# Mutations in a minibinder against a bacterial SnoaL-like domain-containing protein

Target, a bacterial SnoaL-like domain-containing protein: MSDKNKAILEEANAAIAEGNNEGFLSCCTDDTEWMFVGDKTLKGKEAVRQYMAMTYIEPPKFMVSNLIAEGNFVTALGDITMKDEDGKAAHYSYCDIWRFRDGKIVELRAFVIKT

Starting minibinder: MTRRERRRRMRRLRRQIANTRRRMPRVLEMVAAAIEAGGDHPLWTPRQAIRIYDRKAAYLRRLEAALAALQ

Modelled complex:
Amino acid sequence: MSDKNKAILEEANAAIAEGNNEGFLSCCTDDTEWMFVGDKTLKGKEAVRQYMAMTYIEPPKFMVSNLIAEGNFVTALGDITMKDEDGKAAHYSYCDIWRFRDGKIVELRAFVIKT
Amino acid sequence: MTRRERRRRMRRLRRQIANTRRRMPRVLEMVAAAIEAGGDHPLWTPRQAIRIYDRKAAYLRRLEAALAALQ
């Protein structure tokens, strides 16, 4: 149940690490949303696709410290390194709360802090 | 490096190249959208979008060079 959702998230994130954004998106509902707390909300799979295509200049390098699952939620704690449009590495610590519905990702609520 | 290790690296590079190439037309569409919006695009200015395209193109060239070096 919640362990299934952990495995789905791990598979989806592995796709991103290979630069396979469509592999991640196939795990999402059409109405999926990415909420960057304190910043913006991307509504719908197409908005997320466009954001990933532009923001992930190279596949992000992320390390998962913990995965915590309860009910329909999986919380991922860890670190991520991304390249910006100037080619510079930026490092972040994150707490990502993923909500699932029927084995698909319906929501990300992300707390991302530059480190 | 062993023959097996070299083949694994080549396969990974081929997947990364394919995924990046496939995405480039969509990135170009988004550059066009940012230019058409002028400064009103909610996420990217035209200058930022063009830089993003250039950075991704440079990344693709690096992957291609890395693959060529293993062949």
């Amino acid at each position: 149940m919640s362990d299934k959702n952990k495995a789905i998230l791990e598979e989806a994130n592995a796709a991103i690490a290979e630069g396979n954004n469509e592999g991640f998106l196939s795990c999402c509902t059409d109405d999926t949303e990415w909420m960057f707390v304190g910043d913006k909300t991307l509504k719908g799979k197409e908005a997320v696709r466009q954001y990933m295509a532009m923001t992930y200049i190279e596949p992000p390098k992320f390390m998962v410290s913990n995965l915590i699952a309860e009910g329909n939620f999986v919380t991922a704690l860890g670190d991520i390194t991304m390249k910006d449009e100037d080619g510079k590495a930026a490092h972040y610590s994150y707490c990502d709360i993923w909500r699932f519905r029927d084995g698909k990702i319906v929501e990300l609520r992300a707390f991302v802090i530059k480190t | 490096m062993t023959r097996r290790e070299r083949r694994r690296r080549m396969r990974r590079l081929r997947r990364q190249i394919a995924n990046t190439r496939r995405r480039m037309p969509r990135v170009l569409e988004m550059v066009a959208a940012a230019i058409e919006a002028g400064g009103d695009h909610p996420l990217w200015t035209p200058r930022q979008a063009i830089r993003i395209y250039d950075r991704k193109a440079a990344y693709l060239r690096r992957l291609e060079a890395a693959l060529a070096a293993l062949q």

All structures and effects on binding described here were computed, not measured.

## Round 1: Q16K

The predicted interface for Q16K was far worse than that of the starting design, which remained the current lead. Binder Gln16, in helix 1, had only grazed target Glu18, and the lysine variant could not be placed reliably on the target. So slight a contact did not explain the loss.

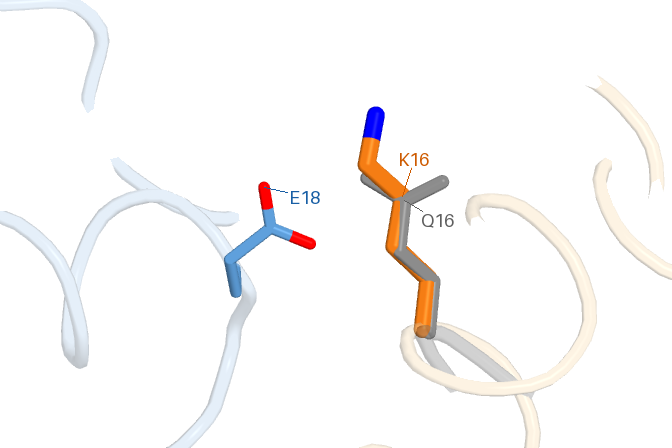
Q16K overlaid on the earlier pose, with the old side chain gray, the new one orange and target Glu18 blue. Here and below, any dashes link polar atoms that lie close in one sampled model; the text counts only contacts that most of the models share.

## Round 2: R62K

Relative to the current lead, R62K left the predicted association about the same and was not retained. Binder Arg62, in helix 2, formed a salt bridge with target Glu58 but lay near target Lys83, whereas lysine made no persistent contact. Losing an attraction and a repulsion together may have had little net effect.

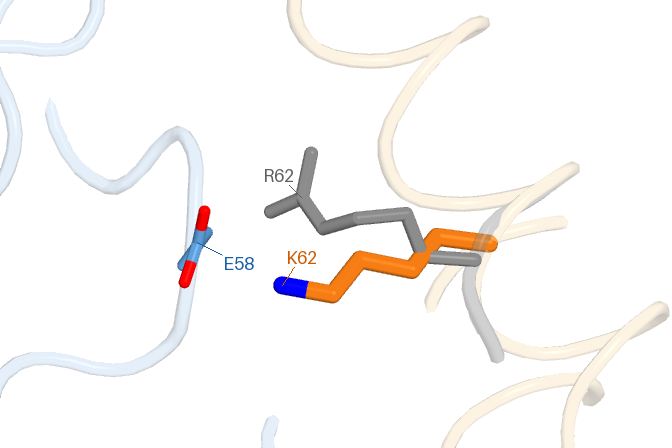
R62K with target Glu58.

## Round 3: V27A

For V27A, predicted binding worsened greatly, and the mutation was dropped. Binder Val27, in helix 1, rested against target Ala53 and Met54, and the alanine variant had no dependable bound arrangement. Removing two methyl groups probably left this hydrophobic patch underfilled.

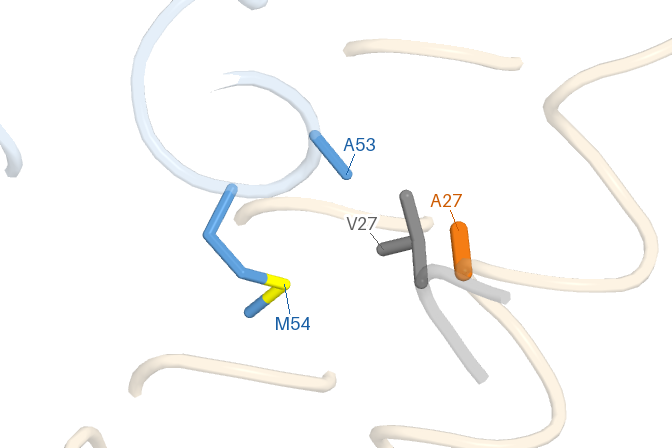
V27A with target Ala53 and Met54.

## Round 4: R15N

Taken alone, R15N was predicted to bind about as tightly as the current lead, which was kept. The salt bridge from binder Arg15, in helix 1, to target Glu18 gave way to a glancing contact, suggesting that this charge pair contributed little.

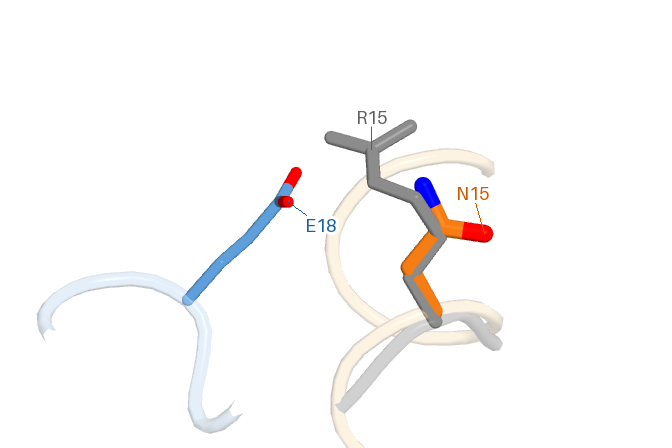
R15N with target Glu18.

## Round 5: I52L/Y59S

In models of the complex, I52L/Y59S bound far less favorably than the current lead and was set aside. In binder helix 2, Ile52 had contacted target Met54, and Tyr59 had lain against target Glu58 and Pro59. The variant could not be positioned with confidence. Altered branching at position 52, loss of the ring at 59, or both could have been responsible.

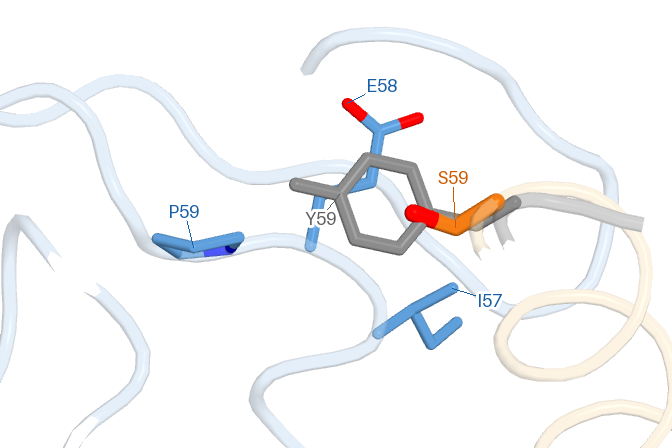
Y59S overlaid on the earlier pose, with target Ile57, Glu58 and Pro59.

## Round 6: M30V/W44F

The computed interface for M30V/W44F was worse than that of the current lead, and the pair was not adopted. In binder helix 1, Val30 preserved methionine's contacts with target Gln50 and Met54. In the binder loop, Phe44 still met target Met54 but lost tryptophan's contact with target Tyr51. The smaller ring was a plausible cause, although this round did not separate the mutations.

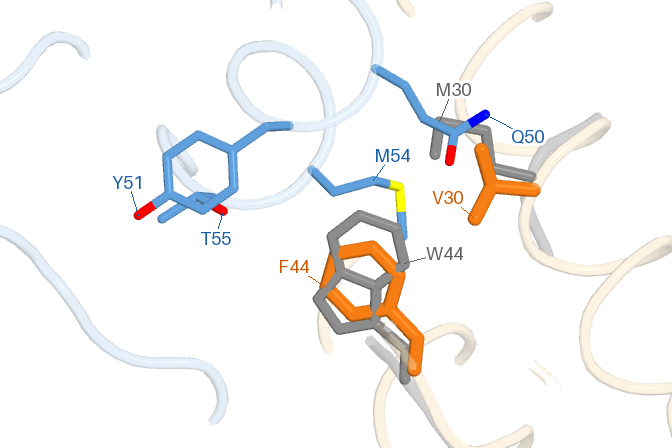
M30V/W44F with target Gln50, Tyr51, Met54 and Thr55.

## Round 7: I52F/Y59D

Relative to the current lead, I52F/Y59D greatly weakened the predicted association and was discarded. No reliable complex emerged. Binder Phe52 may have crowded target Met54, while binder Asp59 replaced a ring with a negative charge near target Glu58. Neither effect was isolated.

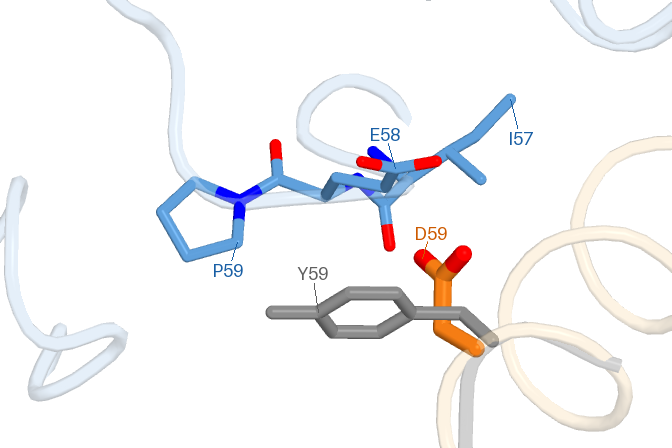
Y59D overlaid on the earlier pose, with target Ile57, Glu58 and Pro59.

## Round 8: R23Q

For R23Q, predicted binding improved greatly, and the variant became the current lead. Binder Arg23, in helix 1, had hydrogen-bonded to the backbone of target Gly19 and touched target Ala53. Glutamine kept only the hydrogen bond in this model, so the contacts did not explain the gain. A shorter, neutral donor may have made that bond at lower cost within an arginine-rich helix.

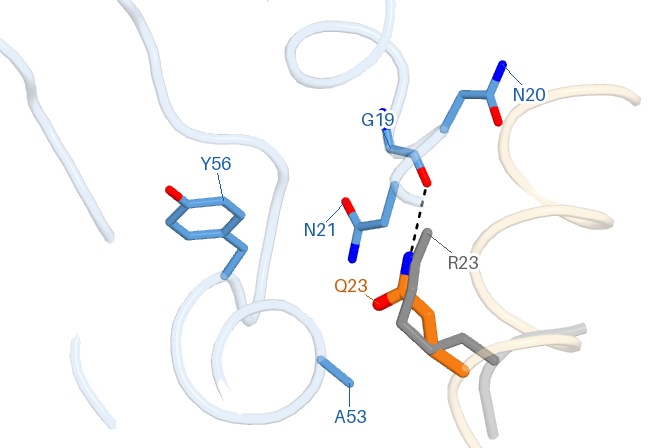
R23Q with target Gly19, Asn20, Asn21, Ala53 and Tyr56.

## Round 9: N19L/Y59R

Taken as a pair, N19L/Y59R was predicted to bind far less tightly than the current lead and was not kept. Binder Leu19, in helix 1, still lay against target Gly19 and Asn20 but could not reproduce asparagine's hydrogen bond to the target Glu18 backbone. Binder Arg59 touched target Glu58 without forming a salt bridge and no longer met target Pro59. Either loss could have mattered.

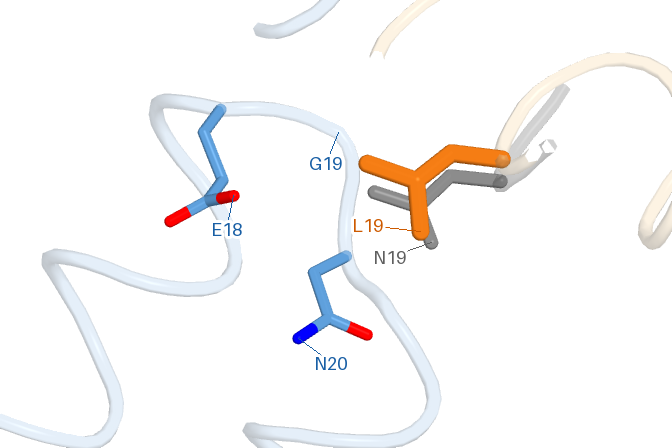
N19L with target Glu18, Gly19 and Asn20.

## Round 10: R55K/Y59N

In models of the complex, R55K/Y59N bound far less favorably than the current lead and was rejected. Binder Arg55, in helix 2, had contacted target Ile57, Glu85 and Asp86, hydrogen-bonding to the backbone of the latter two. The variant's placement was uncertain. Every pair that removed the ring at binder position 59 had fared poorly, which suggested a role for it without isolating one.

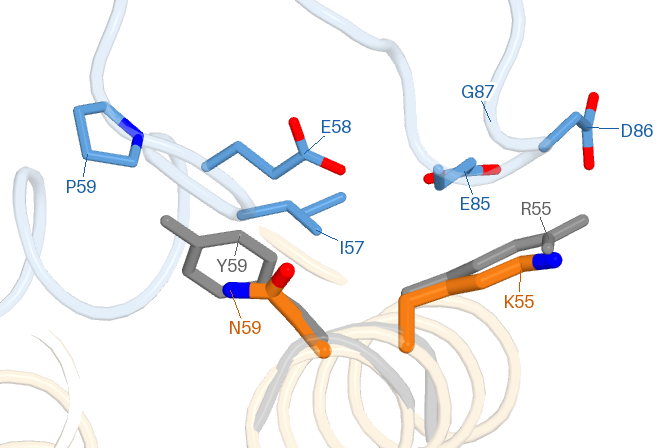
R55K/Y59N with target Ile57, Glu58, Pro59, Glu85, Asp86 and Gly87.

## Round 11: M30V

The predicted interface for M30V was better than that of the current lead, and the mutation was carried forward with R23Q. Binder Val30 contacted target Gln50 and Met54 just as methionine had, so the benefit may have come from covering that patch with a less flexible side chain. This pointed to W44F as the liability in round 6, although the background differed.

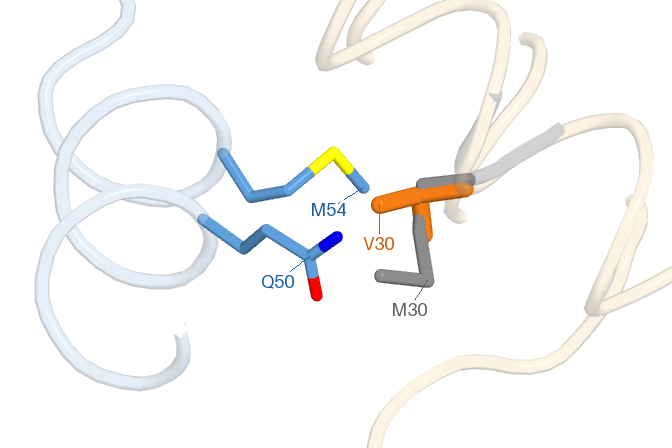
M30V with target Gln50 and Met54.

## Round 12: V27E

Relative to the current lead, V27E sharply weakened the modelled association and was dropped. Binder Glu27 stayed against target Ala53 and Met54, probably at the cost of stripping water from a carboxylate with no charged partner. Together with V27A, this suggested that the site needed both bulk and nonpolar character.

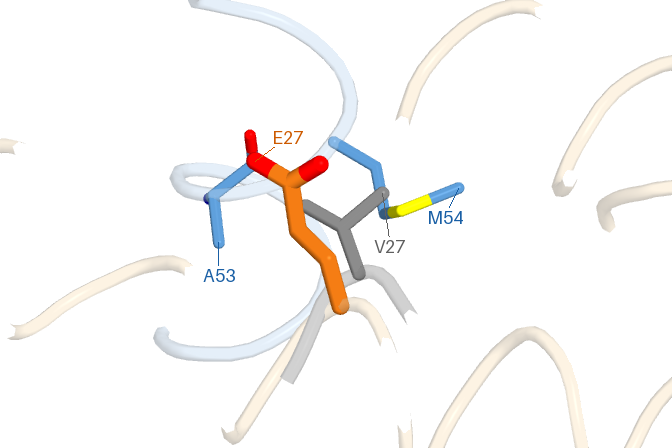
V27E with target Ala53 and Met54.

## Round 13: W44M

For W44M, predicted binding worsened greatly, so tryptophan was retained. Binder Met44 reached target Met54 but, like phenylalanine, missed target Tyr51. Binder Leu43 and Arg51 also lost their respective contacts with target Lys40 and Glu85. A new contact between binder Arg26 and target Ala53, and hydrogen bonds from binder Arg55 to the backbone of target Glu85 and Asp86, did not compensate. The broad indole may have anchored the binder loop.

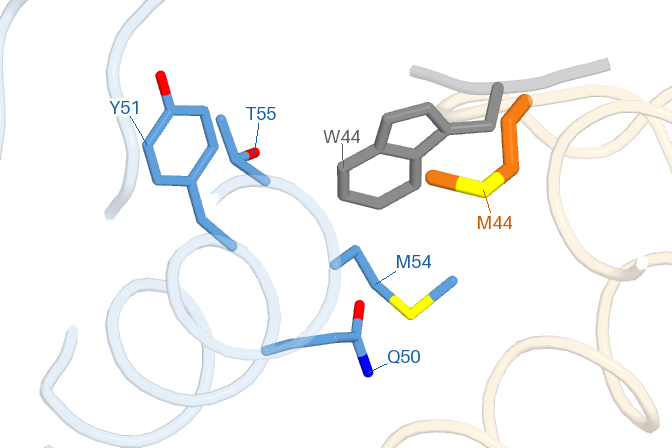
W44M with target Gln50, Tyr51, Met54 and Thr55.

## Round 14: Y59F

Taken alone, Y59F was expected to bind about as tightly as the current lead and was not adopted. Binder Phe59 remained against target Glu58 and Pro59, although binder Arg55 lost contact with target Ile57. The tyrosine hydroxyl appeared dispensable.

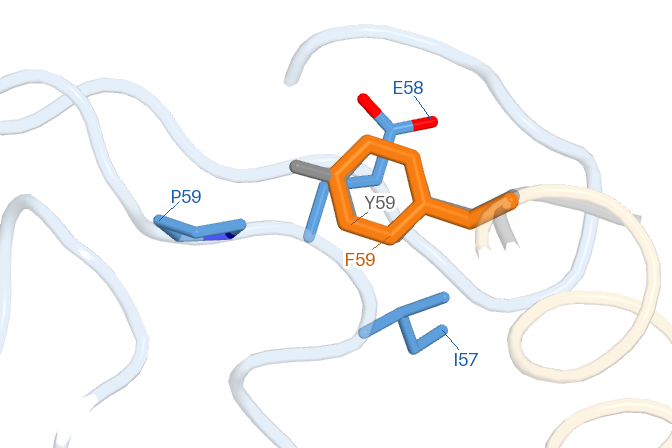
Y59F with target Ile57, Glu58 and Pro59.

## Round 15: R26I/R55L

In models of the complex, R26I/R55L bound more favorably than the current lead and replaced it. Binder Arg26, in helix 1, had formed a salt bridge with target Glu46 while pressing against the like-charged target Arg49. Isoleucine gave up both charge interactions and settled against target Arg49, Gln50 and Ala53. Binder Leu55 kept the contacts with target Ile57 and Glu85 and added target Gly87.

Elsewhere, binder Gln48 met target Glu85, binder Arg62 came near target Lys83, and binder Arg51 lost its packing against target Glu85 and its salt bridge with target Asp86. Nonpolar packing and relief of repulsion at position 26 may have outweighed the lost salt bridges, but neither mutation could be credited alone.

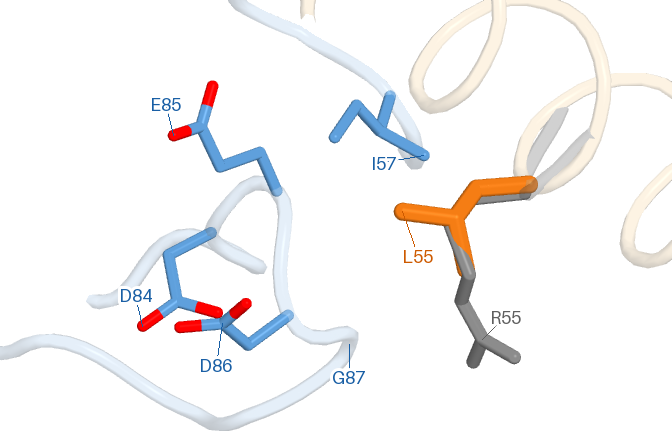
R55L with target Ile57, Asp84, Glu85, Asp86 and Gly87.

## Round 16: K56V

The computed interface for K56V was far worse than that of the current lead, which was kept. Binder Lys56, in helix 2, had hydrogen-bonded to the backbone of target Ala53 and Tyr56 while lying along target Ile57. The variant yielded no trustworthy complex, probably because valine had neither the reach nor the donor group to engage carbonyls at the end of the target helix.

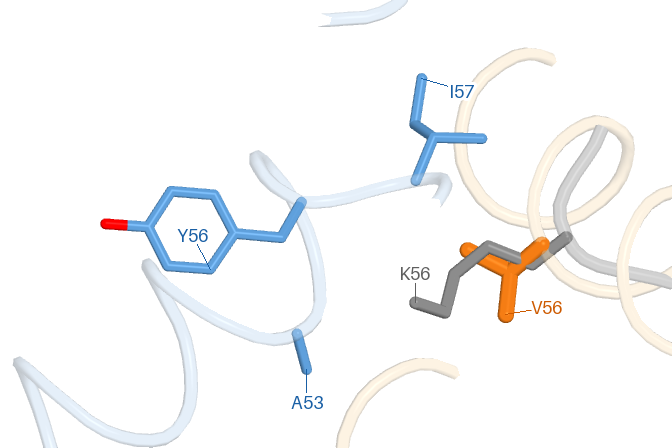
K56V overlaid on the earlier pose, with target Ala53, Tyr56 and Ile57.

## Round 17: R15K

Relative to the current lead, R15K left the predicted association essentially unchanged and was not retained. Binder Lys15 lost arginine's salt bridge with target Glu18 and found no stable partner. As with R15N, the bridge appeared to matter little.

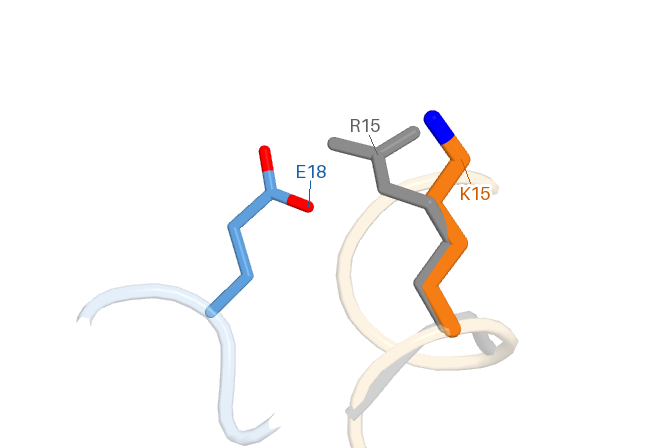
R15K with target Glu18.

## Round 18: Y59W

For Y59W, predicted binding held at about the same level, and the current lead stood. Binder Trp59 covered target Glu58 and Pro59 as tyrosine and phenylalanine had, suggesting that any of these aromatic faces sufficed.

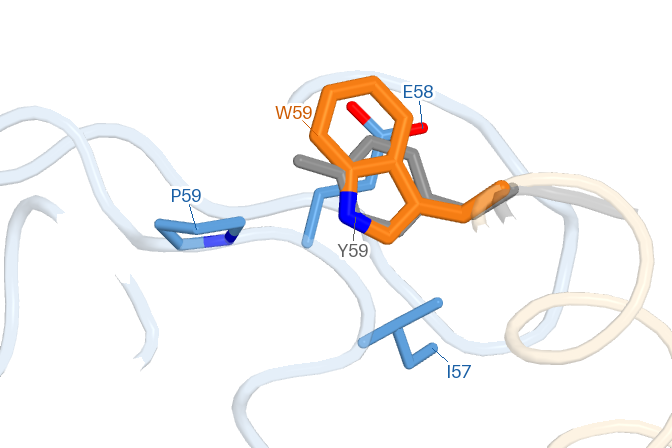
Y59W with target Ile57, Glu58 and Pro59.

## R23Q/R26I/M30V/R55L

Highest-ranked design: MTRRERRRRMRRLRRQIANTRRQMPIVLEVVAAAIEAGGDHPLWTPRQAIRIYDLKAAYLRRLEAALAALQ

This design was predicted to bind far better than the starting one, and its interface was modelled with confidence.

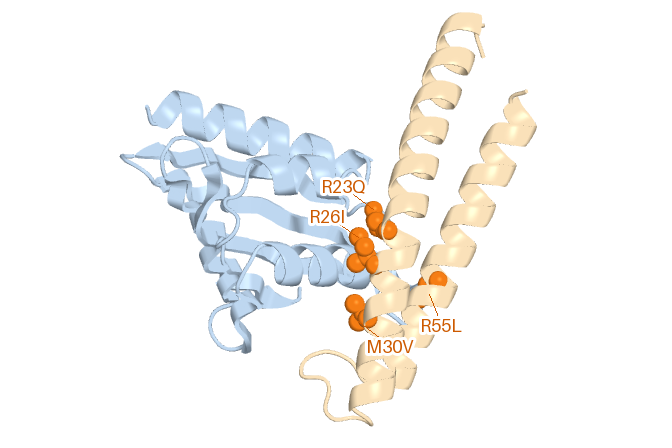
The final complex, with the target pale blue, the binder pale orange and the R23Q/R26I/M30V/R55L side chains as orange spheres.

The predictions favored nonpolar coverage of the target helix around Ala53 and Met54, with compact, branched side chains at binder positions 27 and 30 and a tryptophan at 44 spanning target Tyr51 and Met54. Binder Ile26 and Leu55 were favored together over two arginines. Binder Ile52 also lay against target Met54, but was never varied alone.

The favored polar contacts went to the target backbone: binder Gln23 to target Gly19, binder Lys56 to target Ala53 and Tyr56 and, less certainly, binder Asn19 to target Glu18. Binder position 59 accepted tyrosine, phenylalanine or tryptophan against target Pro59, and the salt bridges from binder positions 15 and 62 each appeared dispensable.

In the binder, the predictions disfavored lysine at 16, a smaller or acidic residue at 27, a smaller residue at 44, valine at 56 and, on the evidence of paired mutations only, loss of the ring at 59.